# Designing a minibinder against an Edwardsiella piscicida phage tail protein

The target is a phage tail protein from Edwardsiella piscicida.

Target sequence: MLYKELLLKPNSSPITIDAFGQKVTIRRLTAMELMEYNNSIDAEKGNAQALSELGVNLFLSALVHRDGSKPSPKELPTAAQVLSCQAQADILQAVTDVQRHSYGTLEEAKKN

Starting binder: MKDISNFNREEVKKALEEAEKSLEIARKLVDEYERNGGSGDAEELRRRLNKILGLLIELFALAMMQGDTEKVKRANRDIFEVALLKARV

Predicted starting complex, target first:
Amino acid sequence: MLYKELLLKPNSSPITIDAFGQKVTIRRLTAMELMEYNNSIDAEKGNAQALSELGVNLFLSALVHRDGSKPSPKELPTAAQVLSCQAQADILQAVTDVQRHSYGTLEEAKKN
Amino acid sequence: MKDISNFNREEVKKALEEAEKSLEIARKLVDEYERNGGSGDAEELRRRLNKILGLLIELFALAMMQGDTEKVKRANRDIFEVALLKARV
Repeated sequence: MLYKELLLKPNSSPITIDAFGQKVTIRRLTAMELMEYNNSIDAEKGNAQALSELGVNLFLSALVHRDGSKPSPKELPTAAQVLSCQAQADILQAVTDVQRHSYGTLEEAKKN
Repeated sequence: MKDISNFNREEVKKALEEAEKSLEIARKLVDEYERNGGSGDAEELRRRLNKILGLLIELFALAMMQGDTEKVKRANRDIFEVALLKARV
């Protein structure tokens, strides 16, 4: 048994959520991905739209097929396209679902 | 009614301040847990941190909805700190 193999095997933990009226599958983001997102939000000098684009990109990066495989870039919309088509409340729900799943709190949030 | 989804900016500010007081207490508990060589009740401490984290994620979303970029960044920093504290437990 090799710790290098065991400890570096990602536990993507794909789950199905409701986003934008659709069933989509999201993975858990890595610690590095969450750190990079947090740093990007903190460093952002723009307005609320720029912060929303960072959030949409986080959500898009978490999307996987049901088998956990990554969609190709052409299967995904851009952040700008999502912002032009979807309500901010629905976008924020999708972003927070990714955050909760990645930090391991999504199951607690869904109770009650 | 305890639903925070309708909080105005002042209510979000107060809730964030309260969450930050809880975070300060949790930080001290994690520091103590580490000083004691990890002999305390890790599960209880993780539950405390998860509760704070869930609230902060909600406040982050509310601040984003309100366009309150200062509070968005503040909540984001607090979320990151809770995540780092969880890694130490």

All structures and outcomes are computed rather than measured, with each effect drawn from comparing modelled interfaces.

## Design 1: M to H at position 64, T to F at position 69, N to M at position 76

How do these substitutions in the binder's second and third helices compare with the parent, the best design so far?

Prediction: The design underperforms in silico. H64 trades a hydrogen bond to target Q88's backbone for one to L51's. F69 loses target A48, and M76 adds packing on target Y37 but cannot keep the bond to N38's backbone. No single substitution can be blamed.

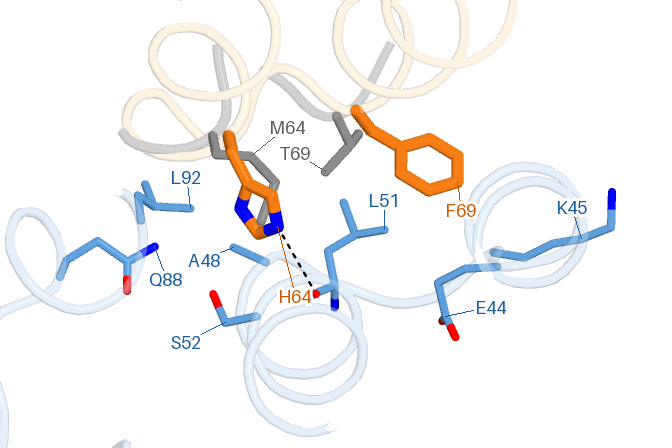
Positions 64 (M to H) and 69 (T to F) near target A48, L51 and Q88, with old side chains gray, new ones orange and target residues blue. The close-ups each come from a single predicted structure, whose polar contacts are dashed; some don't hold up in repeat predictions, and the text doesn't count them.

## Design 2: R to A at position 77

What does trimming this third-helix side chain do?

Prediction: The predicted effect is negative. R77 forms a salt bridge with target D42, whereas A77 only grazes target N38. Losing the charge pair probably explains the decline.

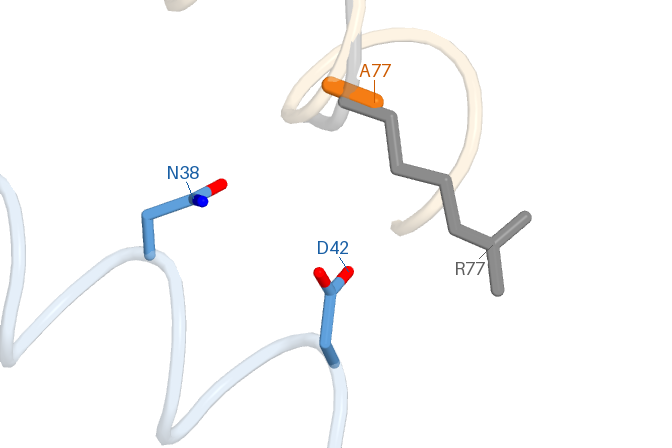
R to A at position 77, beside target N38 and D42.

## Design 3: T to L at position 69

How does leucine fare early in the third helix?

Prediction: Predicted affinity decreases. T69 rests on target A48 and L51, while L69 meets G46 instead. Binder M64 and V72 also lose packing, suggesting that the larger side chain unsettles its neighbors in this pose.

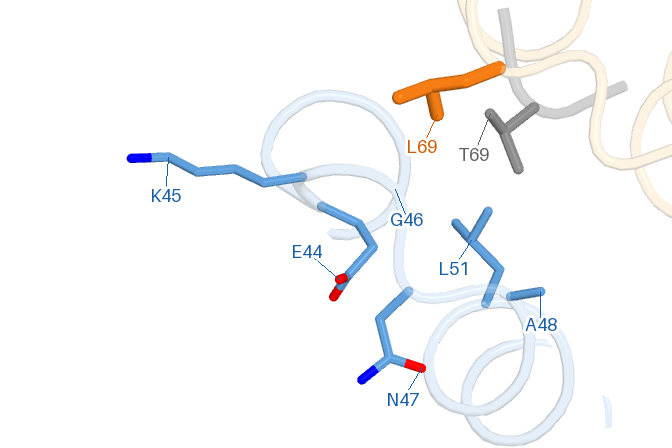
T to L at position 69, near target G46, A48 and L51.

## Design 4: A to V at position 61, T to L at position 69

What if a second-helix valine accompanies that leucine?

Prediction: The pair is expected to enhance affinity greatly and becomes the parent. A61 hardly reaches target L92 and T96, but V61 packs against L92 and V95. The pose shifts, and L69 lies against target K45 and G46. Valine is the only difference from design 3, so it earns the credit here, probably by filling a hydrophobic gap.

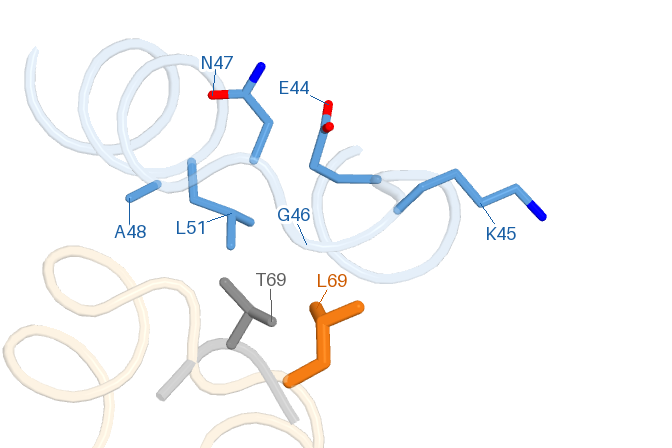
T to L at position 69, near target K45 and G46.

## Design 5: R to M at position 47, M to Q at position 65

What follows from changing both ends of the second helix?

Prediction: Predicted affinity decreases sharply. M47 lacks the arginine's contact with target E108. M65 packs on target Q88, I91 and L92, but Q65 keeps only L92, plausibly because an amide suits this greasy patch poorly.

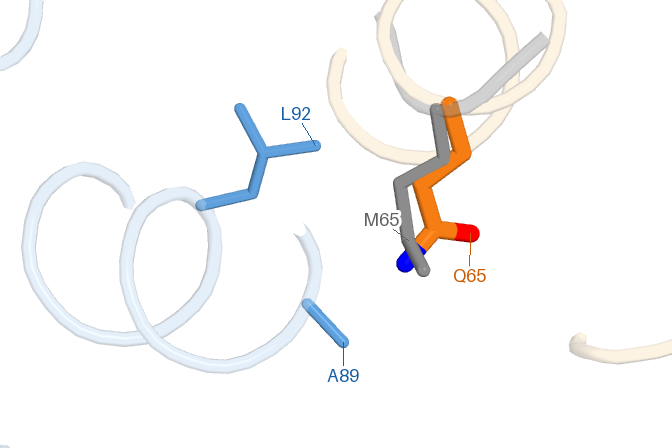
M to Q at position 65, near target A89 and L92, with the old binder overlaid on the new pose.

## Design 6: E to S at position 58, L to V at position 62, Q to H at position 66

How do three substitutions along the second helix play out?

Prediction: They are predicted to diminish binding greatly. S58 retains a hydrogen bond to target R100 but gives up the salt bridge and packing on L92 and T96. V62 loses target L92, and H66 loses a marginal contact with A48. The shorter side chains probably leave L92 poorly covered.

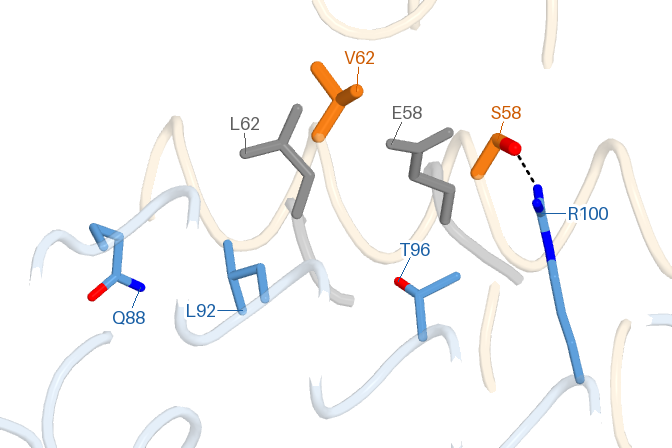
Positions 58 (E to S) and 62 (L to V), near target L92, T96 and R100.

## Design 7: M to L at position 65, I to E at position 79, K to S at position 86

What happens when one second-helix and two third-helix residues change?

Prediction: The design underperforms badly in silico. In the parent, M65 sits on target Q88, I91 and L92, while I79 and K86 skim Y103. The variant has no reliable pose, so contacts cannot identify the cause.

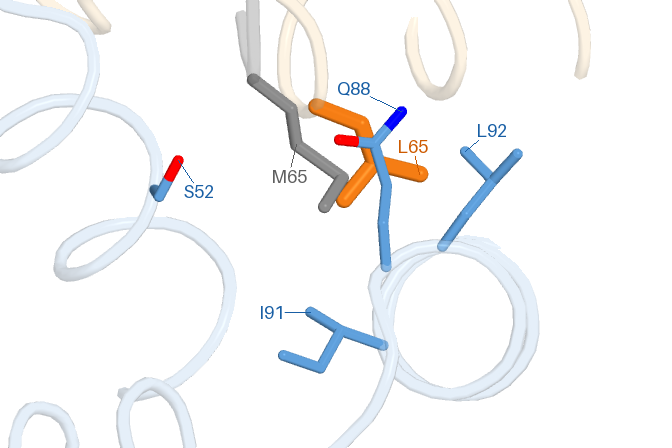
M to L at position 65, overlaid on the parent's pose near target Q88, I91 and L92.

## Design 8: L to Y at position 62

What does an aromatic ring do at this second-helix site?

Prediction: The predicted effect is strongly negative. Both side chains pack on target L92, though binder E58 stops doing so. The ring may crowd its neighbors, but the contacts hardly explain so large a drop.

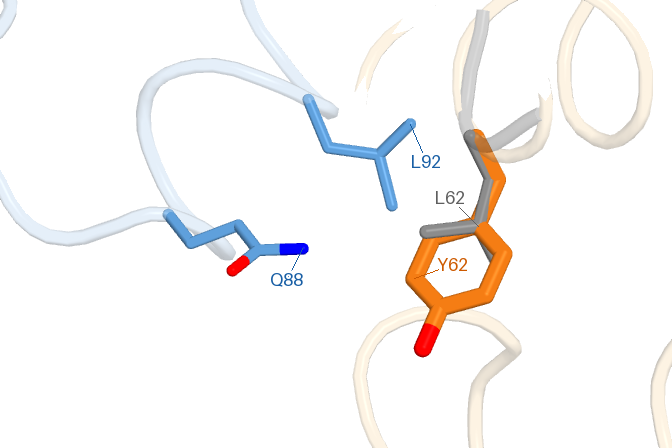
L to Y at position 62, beside target Q88 and L92.

## Design 9: N to P at position 50

How does proline fare early in the second helix?

Prediction: It is predicted to boost binding and is carried forward. N50 packs on target T105 and E108. P50 keeps E108 and makes a backbone-mediated hydrogen bond with T105, while binder F60 gains target Q99. A subtle repositioning of the helix may be responsible.

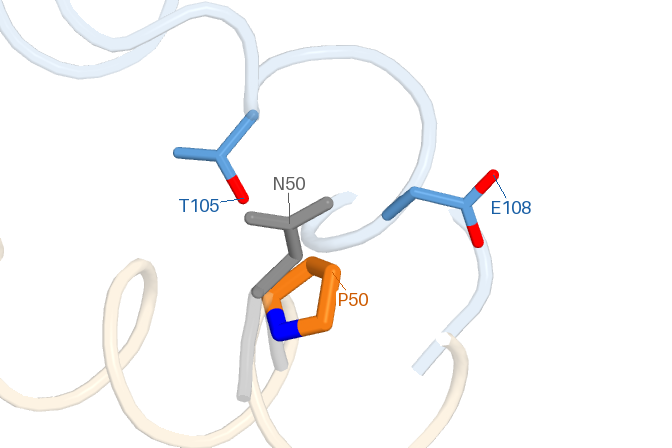
N to P at position 50, beside target T105 and E108.

## Design 10: K to E at position 51

What about reversing the charge next door?

Prediction: This is expected to reduce affinity. K51 leans on target N112, E51 finds no stable partner, and binder P50 loses its bond to target T105. The cost may lie in that local disturbance more than in the charge itself.

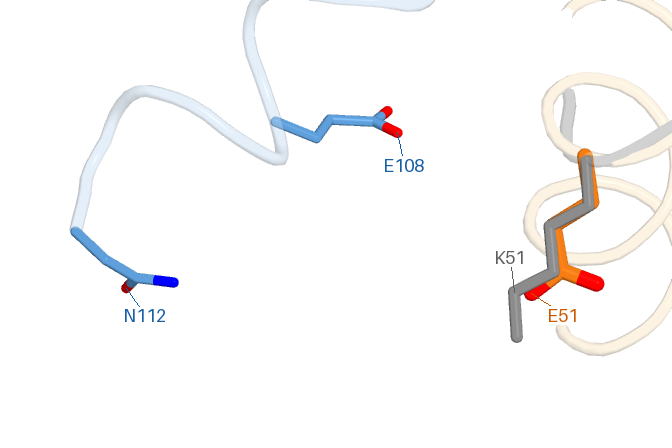
K to E at position 51, near target E108 and N112.

## Design 11: L to Y at position 62, M to R at position 65

How does the second helix respond to tyrosine and arginine together?

Prediction: Predicted affinity decreases steeply. In the parent, L62 brushes target Q88 and L92, and M65 packs on both and on I91. No dependable pose emerges for the variant. A charge may suit this patch poorly, but tyrosine alone was already costly.

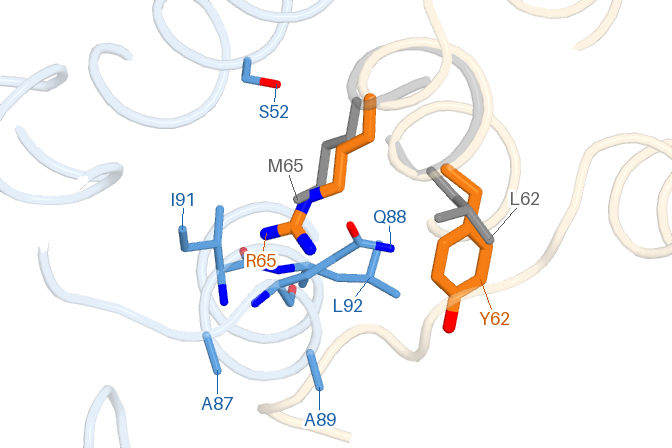
Positions 62 (L to Y) and 65 (M to R), overlaid on the parent's pose near target Q88, I91 and L92.

## Design 12: E to A at position 58, V to A at position 61

What do two alanines do midway along the second helix?

Prediction: The predicted effect is strongly negative. A58 forfeits the salt bridge with target R100 and packing on L92 and T96. A61 loses target V95 and scarcely reaches L92. This fits designs 4 and 6, though the two costs cannot be separated.

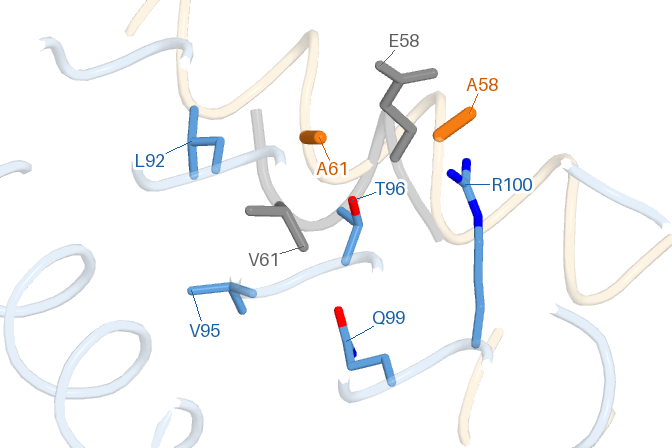
Positions 58 (E to A) and 61 (V to A), facing target L92, V95 and R100.

## Design 13: K to R at position 51, L to P at position 55

How does this second-helix pair compare with the parent?

Prediction: It underperforms by a wide margin in silico. R51 loses the lysine's contact with target N112, while position 55 only grazes target R100 before and after. These contacts explain little, but a proline deep within a helix may distort it.

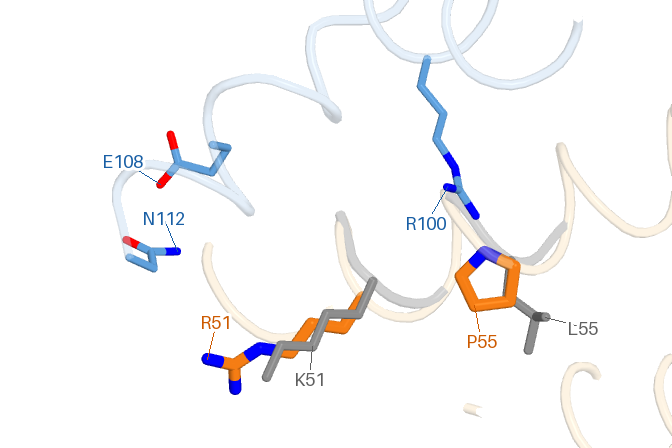
Positions 51 (K to R) and 55 (L to P), near target R100, E108 and N112.

## Design 14: F to R at position 60, F to Q at position 80

What if a phenylalanine in each of the second and third helices turns polar?

Prediction: Predicted affinity increases, making this the parent. F60 packs on target Y37, I41 and Q99. R60 keeps I41 and hydrogen-bonds to N38 and Q99, whose amides suit arginine. Position 80 remains marginal, and binder N76 gains bonds to target D42 and N38's backbone. This polar network probably helps, though neither substitution is tested alone.

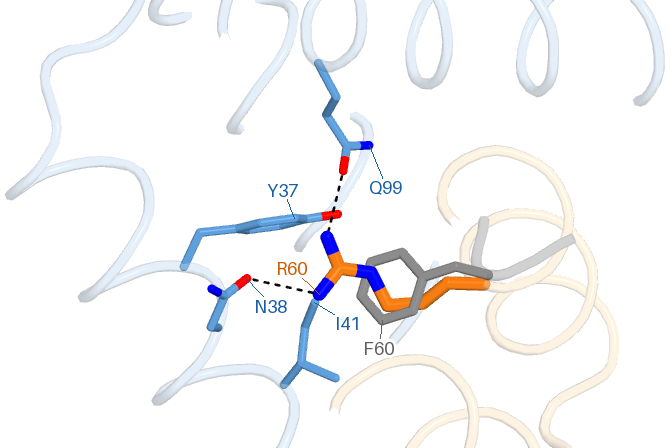
F to R at position 60, among target Y37, N38, I41 and Q99.

## Design 15: M to L at position 65

What does this leucine do by itself?

Prediction: The predicted effect is neutral, and the parent stays. L65 covers target Q88, I91 and L92 just as methionine does. This suggests that design 7 suffered from its third-helix substitutions, although its parent was different.

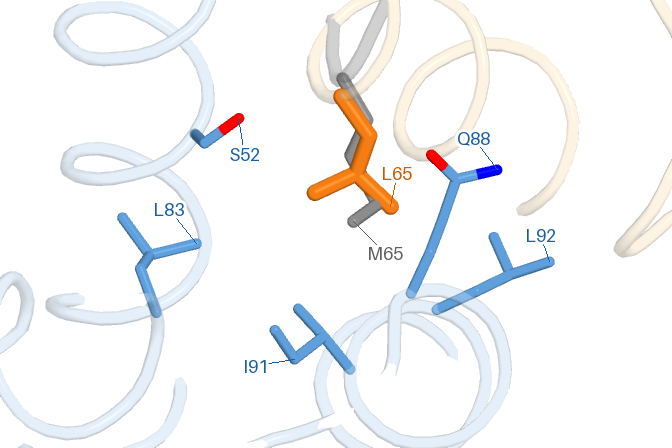
M to L at position 65, against target Q88, I91 and L92.

## Design 16: N to G at position 6, G to S at position 54, M to L at position 65

And with substitutions added in the opening loop and second helix?

Prediction: Predicted affinity is essentially unchanged, so none is kept. Position 6 has no lasting contact either way. S54 adds a hydrogen bond to target R100 and L65 also reaches S52, but binder S5 loses its bond to target Q88. Gains and losses may cancel.

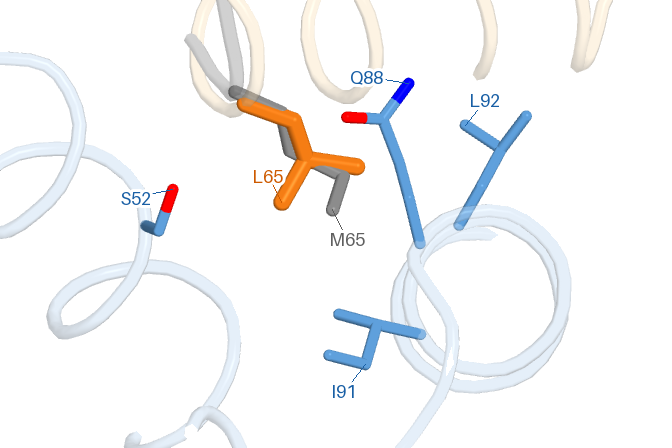
M to L at position 65, near target S52, Q88, I91 and L92.

## Design 17: K to E at position 51

How does this charge reversal fare in the current parent?

Prediction: It performs on a par with the parent in silico and is not kept. Here K51 has no stable contact to lose, and E51 hydrogen-bonds to target N112. Set beside design 10, the effect appears to depend on the surroundings.

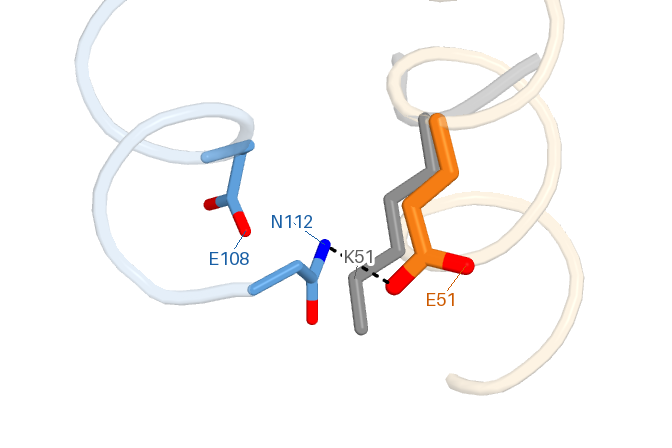
K to E at position 51, beside target E108 and N112.

## Design 18: I to L at position 4, M to F at position 65

What comes of a loop leucine and a second-helix phenylalanine?

Prediction: They are predicted to diminish binding. L4 brushes target L92, where isoleucine had no steady contact. F65 keeps methionine's partners and adds target S52. The contacts do not explain the decline, though a rigid ring may fit less well than an aliphatic chain.

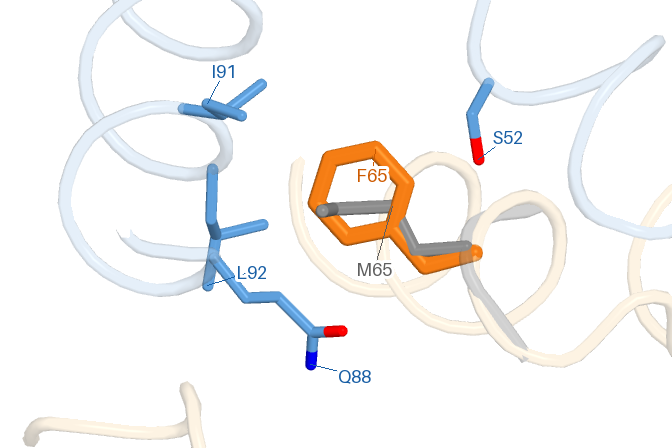
M to F at position 65, near target S52, Q88, I91 and L92.

## Design 19: M to S at position 1, P to S at position 50, I to V at position 79

How do smaller residues fare at the N-terminus and in the second and third helices?

Prediction: The design outperforms the parent in silico and replaces it. S1 keeps the backbone bond with target N112 and packs there instead of on A109. S50 retains target T105 and E108, and V79 still skims Y103. Binder R47, V72 and N76 gain packing, but no substitution can be singled out.

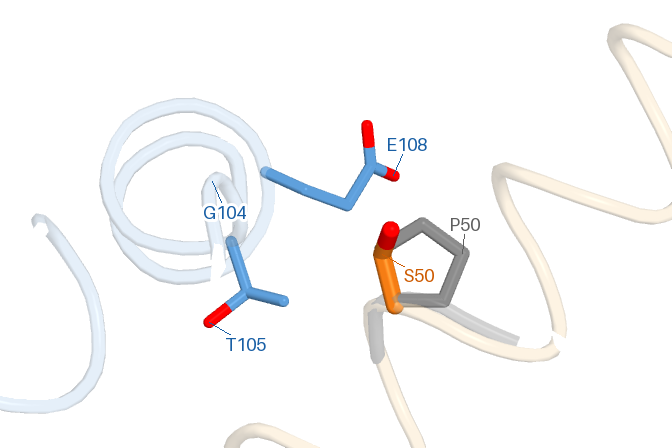
P to S at position 50, beside target G104, T105 and E108.

## What this target wants from a binder

Design 19 is the best overall, with predicted affinity far above the start and a confidently modelled interface.

Final binder: SKDISNFNREEVKKALEEAEKSLEIARKLVDEYERNGGSGDAEELRRRLSKILGLLIELRVLAMMQGDLEKVKRANRDVQEVALLKARV

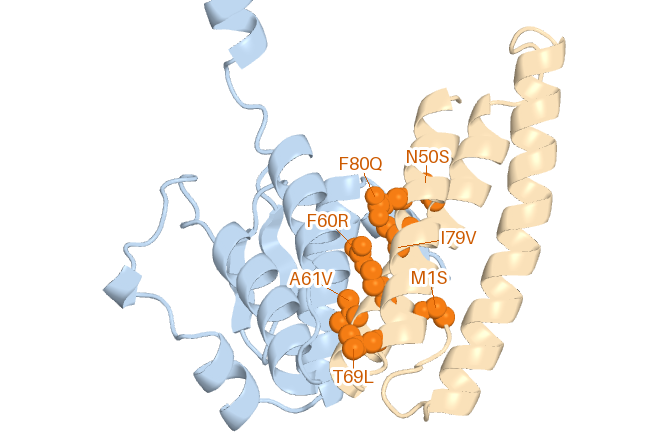
The final complex, with the target pale blue, the binder pale orange and side chains that differ from the start as orange spheres.

The predictions favor a second helix that lays aliphatic side chains on the target's hydrophobic surface: V61 on L92 and V95, and methionine or leucine at 65 on Q88, I91 and L92. Binder I57 and M64 extend this packing, and L69 is accepted alongside V61.

Around that core, they favor matched polar partners: E58 for target R100, and R60, introduced with Q80, for target N38 and Q99. Binder N76 bonds to the target backbone at N38, and serine or proline serves at 50, beside target T105 and E108.

They disfavor tyrosine at 62 and, in the starting pose, alanine at 77. On the weaker evidence of combined substitutions, they also argue against shortening 58 or 61, polar or aromatic residues at 65, proline at 55, and E79 together with S86.